Client: A tryptophan sits in a loop beside a helix end on my target, a DUF2478 domain-containing protein from Entomomonas. How does my nanobody meet that patch?

Target: MKNSNVDIATIMHRGDGEYDWLIREFVNELTTAGWNVQGLLTKRSRNPMIIYNLNDNQEFIISQQLGKQSLSCSLDLGELAAAAFVLRKALAEKADLVIVNRFGTAEAEGKGFIAEMLALMNEGIPILTLTNIKYLTQWNEFTGGLAVELKPNKQALHDWFKRIKNIL

Starting nanobody: QVQLQESGGGLVQPGGSLRLSCTASESILTLLSLGWYRQISGKERELVARINIQKNRIDYSDSVKGRFTITRDNTKNTVYLQMNSLKRGDTAVYYCNAVFYEESYLVQIWGQGTQVTVSS

Co-folded model of the target and the binder:
């Protein structure tokens, strides 16, 4: 029996920022071993939200007001479009693993990086993200129950990566 | 324990060539990556060239692209670094490096290094 045709995983979190460091370290280890890992991580969760490109540390400043009545969203949309381009470039390069910083409020509403995540999934490119436990239902609906939930430690991350790459 | 043995270093004039070899004590097909780093005196080790064994993908540092070529011979468990058009700035100790999984942990191992000196 195969594990999955779609390799998408998340660590569930309850607090802000508690596992970003773990994902950063995991990415560094894979890159040292010669894997092409691309994507976004969160530098600051709010006031304002700042995310960054894993490979060049370019930052994108995202307003925390998405989904509110104040849609000064031309600035937020520009920053989101620039961040989304990181994910589209990862798709074009056929990255070995793509990190999406969060499945959060925007993604739970069908916005944010959902389109980019679907495109990566359709091309069979593995995705690792962080999901607030309060969006568990939306996460399961989005992934069709095919996602793997990982414990927040390096052993679980590496065991997952070994499995999806068929490394013994 | 996987062990790495380098050879092929030496003294060469600018513009010359050298070929480094690195032989693993076990099959290189069980490794994730195999390649070379170098340490220029007074600096940190830096990547020169690396093969990701699983993807058969090669990475070169920008400073050696077009001049150095990494190849492998799976039957001899050996990786080679052909260094052409050598420059004085290529003078360094060159270390073979392998990365592999031990259980759920990535492990790096290093050879003892081989000196390459580019001097007129």
């Amino acid at each position: 029996m195969k594990n999955s045709n779609v390799d998408i995983a998340t660590i569930m979190h309850r607090g802000d920022g508690e596992y970003d460091w773990l994902i950063r370290e995991f990415v560094n280890e894979l890159t040292t071993a010669g894997w092409n890992v691309q994507g976004l991580l969160t530098k600051r969760s709010r006031n304002p939200m700042i995310i960054y490109n894993l490979n060049d540390n370019q930052e994108f400043i995202i307003s925390q007001q998405l989904g509110k009545q104040s849609l000064s969203c031309s600035l937020d949309l520009g920053e989101l479009a620039a961040a989304a381009f990181v994910l589209r470039k990862a798709l074009a390069e056929k990255a070995d693993l793509v990190i999406v910083n969060r499945f959060g409020t925007a993604e739970a509403e069908g916005k944010g990086f959902i389109a980019e995540m679907l495109a990566l999934m359709n091309e069979g490119i593995p995705i690792l993200t962080l999901t607030n436990i309060k969006y568990l239902t939306q996460w399961n609906e989005f992934t069709g129950g095919l996602a793997v939930e990982l414990k927040p430690n390096k052993q679980a991350l590496h065991d997952w990566f070994k499995r999806i790459k068929n490394i013994l | 324990q996987v062990q790495l043995q380098e050879s092929g270093g030496g003294l060469v004039q600018p513009g010359g060539s050298l070929r480094l070899s690195c032989t693993a004590s076990e099959s290189i097909l069980t490794l994730l990556s195999l390649g070379w780093y170098r340490q220029i005196s007074g600096k940190e080790r830096e990547l020169v060239a690396r093969i990701n064994i699983q993807k058969n993908r090669i990475d070169y540092s920008d400073s050696v692209k077009g001049r150095f070529t990494i190849t492998r011979d799976n039957t001899k468990n050996t990786v080679y670094l052909q260094m052409n058009s050598l420059k004085r700035g290529d003078t360094a100790v060159y270390y073979c490096n392998a990365v592999f999984y031990e259980e759920s942990y990535l492990v790096q191992i290093w050879g003892q290094g081989t000196q390459v000196t580019v001097s007129s």

Consultant: Numbering each chain sequentially, CDR1 and CDR2 cover the target's Thr32 to Trp35, while CDR3 reaches the helix carrying Gln155, His158, Asp159 and Lys162. Every structure and outcome here is a computed prediction, with no binding measurements behind it.

Client: Would the nanobody bind less well with Ser104His?

Consultant: Yes, it is predicted to. In CDR3, serine touches the target's Gln155 and hydrogen-bonds to Asp159. Histidine keeps both contacts, so its bulk may be the drawback.

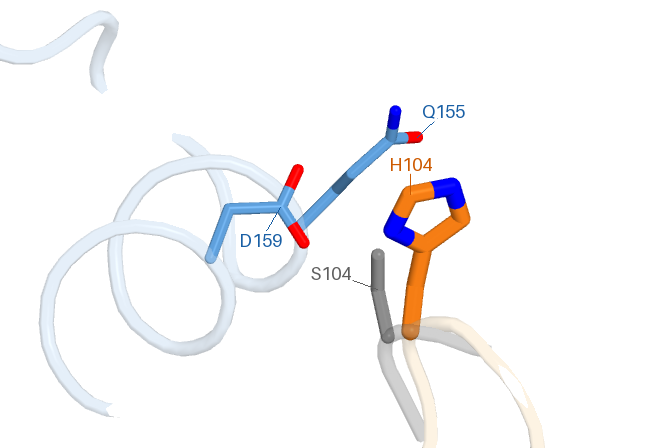
Ser104His near the target's Gln155 and Asp159, with the old side chain gray, the new one orange and target residues blue. These views use one predicted model apiece and draw its polar contacts as dashes; the text follows the consensus of the predictions, so the two can differ.

Client: In what direction, if any, would Ser33Val with Gln54Tyr move binding?

Consultant: Downward, in the prediction. Valine in CDR1 still touches the target's Ala33. Tyrosine in CDR2 keeps Trp35, adds Ile167 and hydrogen-bonds to the Leu168 backbone. However, the nanobody's Asn52 loses its hold on the target's Gly34. Either mutation could be responsible.

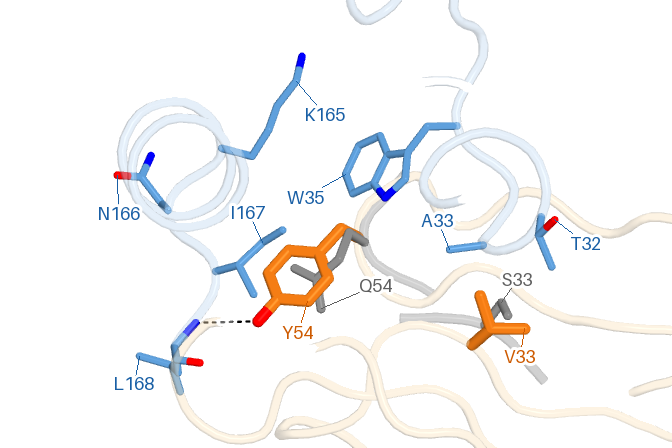
Ser33Val and Gln54Tyr with the target's Ala33, Trp35, Ile167 and Leu168.

Client: True or false: Tyr101Trp would outperform the current lead.

Consultant: False, it is expected to fall far behind. This CDR3 tyrosine hydrogen-bonds to the target's His158 and nestles against Lys162 and Ile167. Tryptophan, larger and lacking the hydroxyl, may not fit, and the complex cannot be modelled reliably.

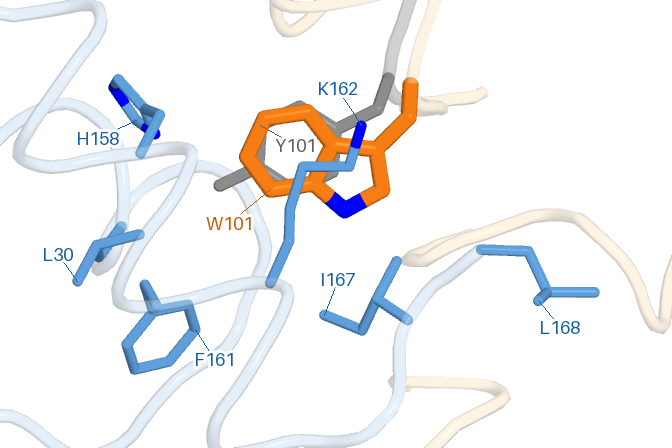
Tyr101Trp, overlaid on the earlier pose, with the target's His158, Lys162 and Ile167.

Client: After Ser104Asp, how well does it bind?

Consultant: Less well, by prediction. Aspartate gains a salt bridge to the target's Lys162, but replaces serine's hydrogen bond to Asp159 with a close approach of like charges, which probably outweighs the gain.

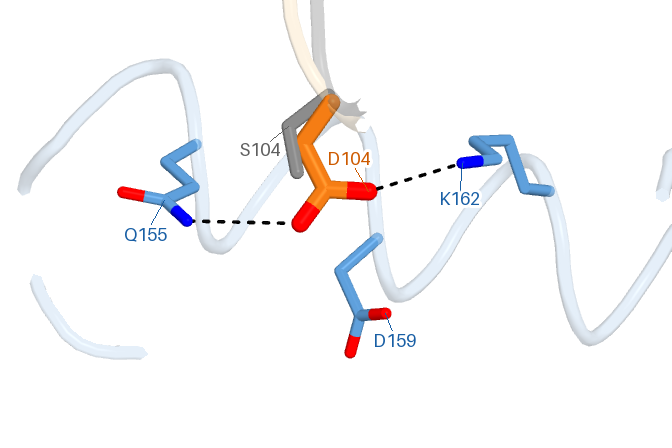
Ser104Asp with the target's Gln155, Asp159 and Lys162.

Client: Would Arg50Phe bind less well than the current lead?

Consultant: Yes, far less well in the model. This CDR2 arginine hydrogen-bonds to the target's Thr32 backbone and lies against Gly34. Phenylalanine keeps only the Gly34 contact, and the nanobody's Arg57 loses its salt bridge to the target's Asp96.

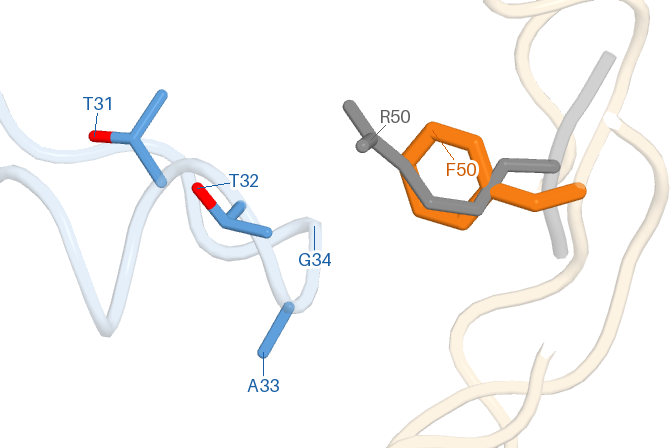
Arg50Phe beside the target's Thr32 and Gly34.

Client: Which way, if any, would Arg50Ser move binding?

Consultant: The prediction is downward. Serine makes no lasting target contact, and the Arg57 salt bridge goes again. Both replacements suggest this position needs a long hydrogen-bond donor to reach the backbone.

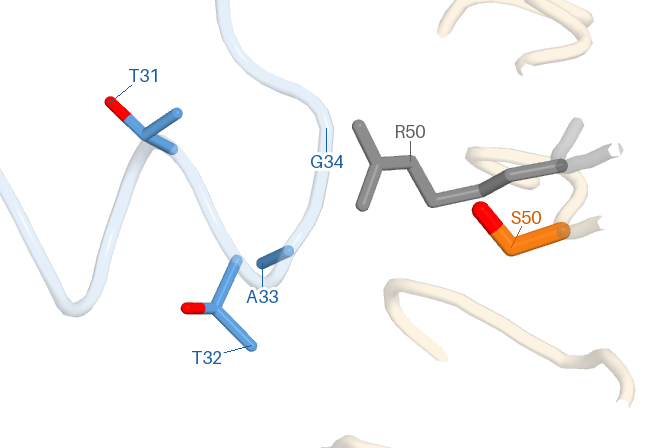
Arg50Ser beside the target's Thr32 and Gly34.

Client: True or false: Ser104Ala with Leu106Ser would beat the current lead.

Consultant: False, the predicted drop is large, and no dependable binding position emerges. Alanine cannot hydrogen-bond to the target's Asp159, and serine lacks the bulk that CDR3's Leu106 rests against Glu29 and His158. This design cannot separate the two effects.

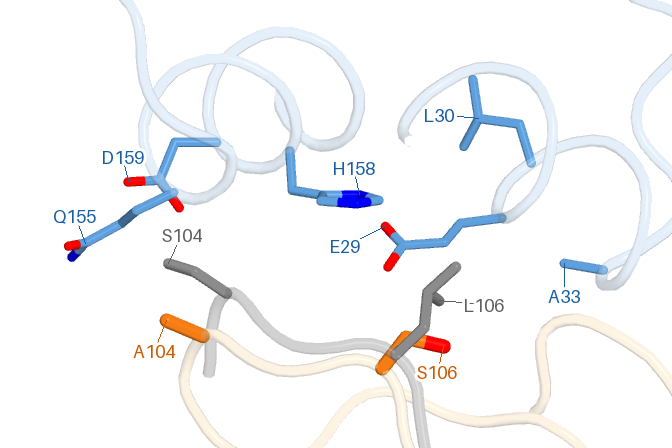
Ser104Ala and Leu106Ser, overlaid on the earlier pose, with the target's Glu29, His158 and Asp159.

Client: How well does it bind after Arg50Ile and Asn52Ala?

Consultant: Probably far less well, as the model cannot place it with confidence. The original CDR2 side chains hydrogen-bond to the target's backbone at Thr32 and Gly34, which neither nonpolar replacement can do.

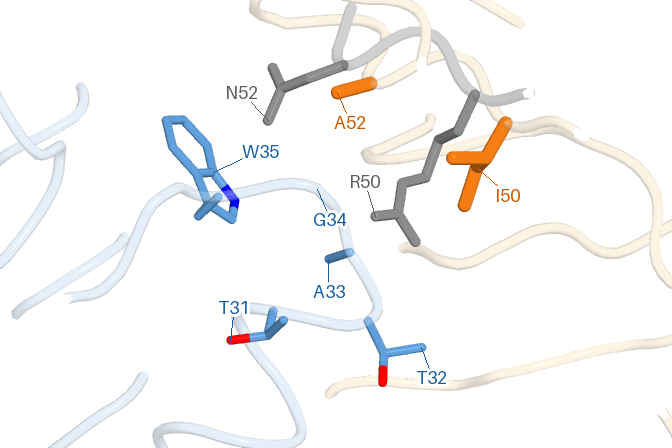
Arg50Ile and Asn52Ala with the target's Thr32 to Trp35.

Client: Would Ser33Tyr weaken binding?

Consultant: Yes, predicted binding falls sharply, and the pose becomes uncertain. The nanobody's small serine sits against the target's Ala33, plausibly leaving no room for a ring.

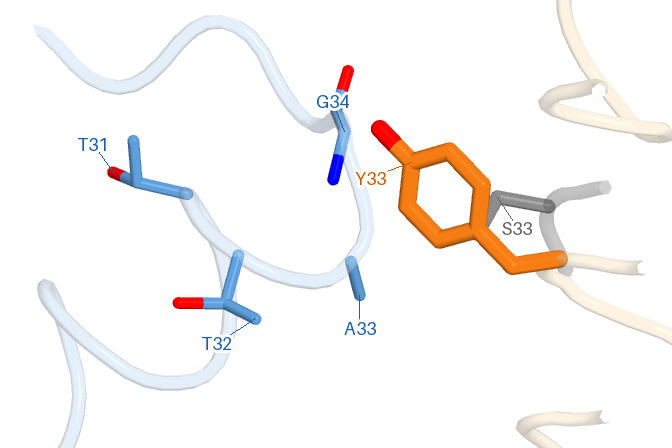
Ser33Tyr near the target's Thr32, Ala33 and Gly34.

Client: Where would Ser33Lys with Ser104Leu take binding?

Consultant: Far downward in the prediction, with no trustworthy complex. Lysine may crowd the target's Ala33, and leucine gives up the hydrogen bond to Asp159, but their shares are unknown.

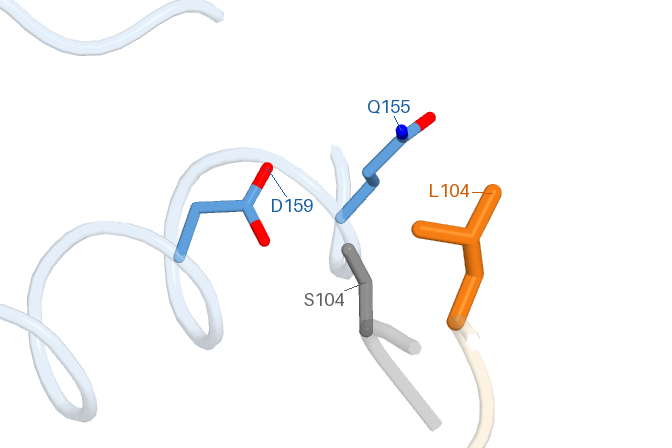
Ser104Leu, overlaid on the earlier pose, with the target's Gln155 and Asp159.

Client: True or false: Gln54Tyr with Glu103Gly would outperform the current lead.

Consultant: True, it is predicted to, and this design becomes the current lead. Tyrosine again extends glutamine's contact with the target's Trp35 to Ile167, plausibly covering more hydrophobic surface. In CDR3, position 103 bonds to the target's Lys162 through its backbone, which glycine preserves. Neither mutation is tested alone, so the credit belongs to the pair.

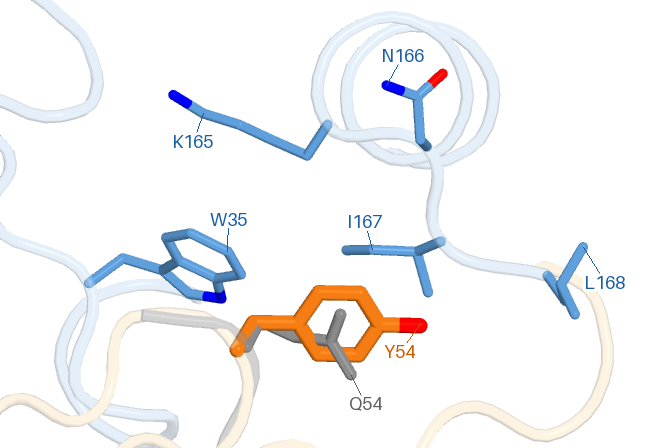
Gln54Tyr with the target's Trp35 and Ile167.

Client: After adding Leu29Ser and Asn52Gln, how well does it bind?

Consultant: Much less well, the model suggests. CDR1 position 29 has no stable target contact either way. Asn52 in the current lead hydrogen-bonds to the backbone of the target's Ala33 and Gly34, whereas glutamine merely touches Gly34. The nanobody's Ser33 and Arg50 lose contacts too.

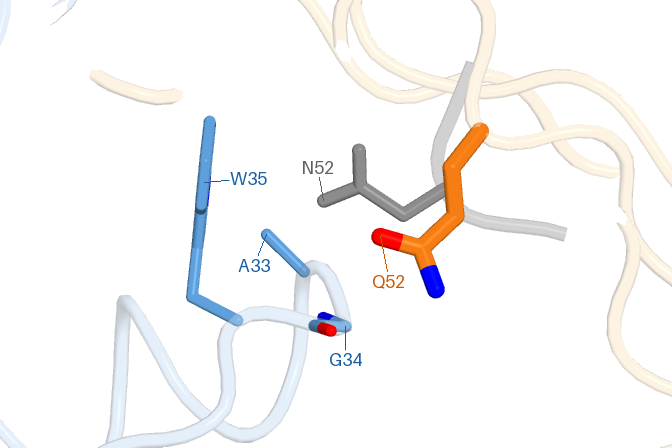
Asn52Gln, from the paired design, with the target's Ala33, Gly34 and Trp35.

Client: Would Asn52Gln alone bind less well than the current lead?

Consultant: Yes, and the predicted loss is large. Glutamine keeps the bond to the target's Gly34 but not Ala33, and the nanobody's Ser33, Arg50 and Lys55 each lose a contact. One extra methylene seems enough to disturb a close fit.

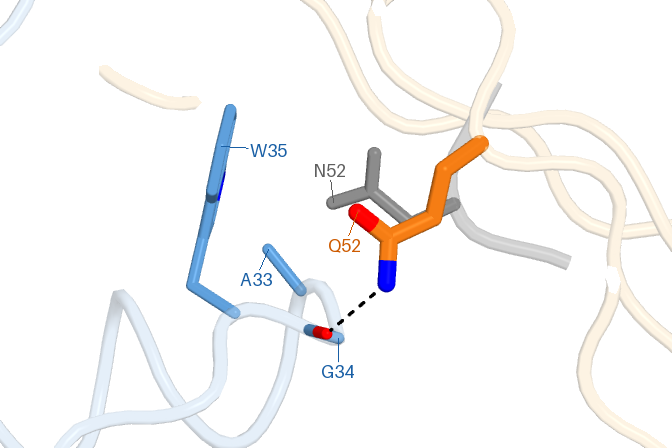
Asn52Gln alone with the target's Ala33, Gly34 and Trp35.

Client: In what direction, if any, would Lys55Thr move binding?

Consultant: Upward, by prediction, making this the current lead. CDR2's lysine touches the target's Trp35 and forms a salt bridge with Asp96. Threonine keeps only Trp35, while the nanobody's Arg50 gains packing against Thr32. The contacts don't fully explain the gain, though exposed salt bridges often contribute little.

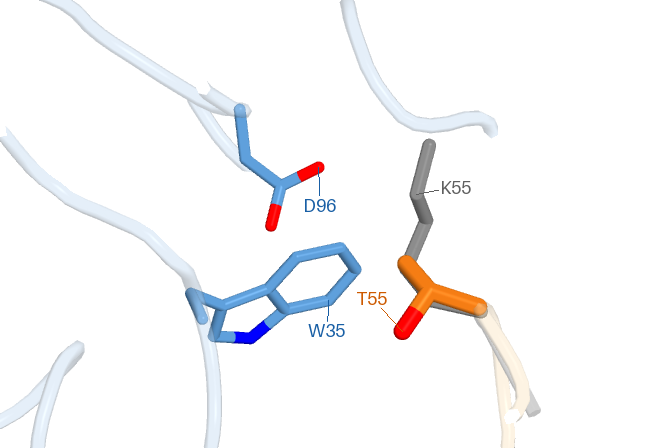
Lys55Thr with the target's Trp35 and Asp96.

Client: True or false: Leu106Asp would outperform the current lead.

Consultant: False, it is predicted to do far worse, with no convincing pose. Leucine packs against the target's Glu29 and His158. Aspartate probably sacrifices that packing and brings a negative charge near Glu29.

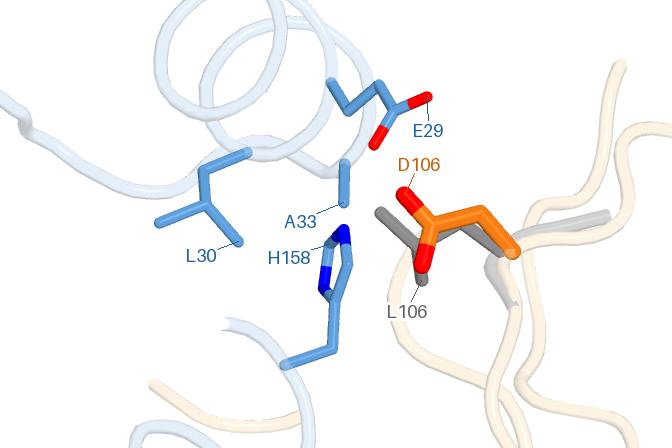
Leu106Asp, overlaid on the earlier pose, with the target's Glu29 and His158.

Client: And how well does it bind after Tyr105Ser?

Consultant: About as well as before, in the model, so the current lead stays. Neither side chain at this CDR3 position engages the target consistently.

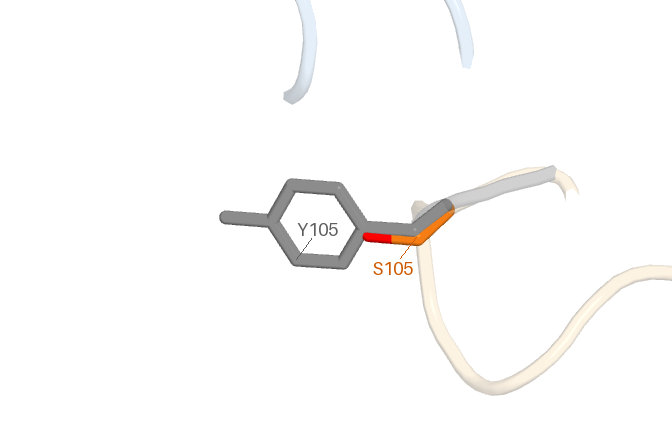
Tyr105Ser, with no target residue near enough to be drawn.

Client: Which design comes out best overall?

Consultant: The one carrying Gln54Tyr, Glu103Gly and Lys55Thr. It has a confidently modelled interface and is predicted to bind far better than the start.

Final nanobody: QVQLQESGGGLVQPGGSLRLSCTASESILTLLSLGWYRQISGKERELVARINIYTNRIDYSDSVKGRFTITRDNTKNTVYLQMNSLKRGDTAVYYCNAVFYEGSYLVQIWGQGTQVTVSS

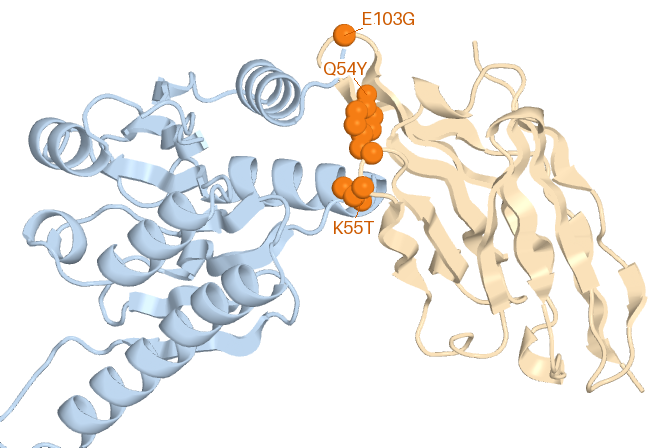
The final complex, with the target pale blue, the nanobody pale orange and the mutated side chains as orange spheres.

Client: So what does this target want from a binder?

Consultant: The predictions favor well-sized hydrogen-bond donors along the target's backbone from Thr31 to Gly34: a long arginine at nanobody position 50 and a short asparagine at 52, with a small serine nearby at 33. Against the target's Trp35, they favor threonine at 55 and tyrosine at 54, although the tyrosine helps only in a design that also has Gly103.

In CDR3, they favor Tyr101 and hydrophobic Leu106 against the target's His158, and a small, neutral Ser104 bonding to Asp159. Position 105 tolerates serine. They argue against bulk at 33, tryptophan at 101, a longer side chain at 52, losing the arginine at 50, and acidic residues at 104 or 106, which face the target's Asp159 and Glu29.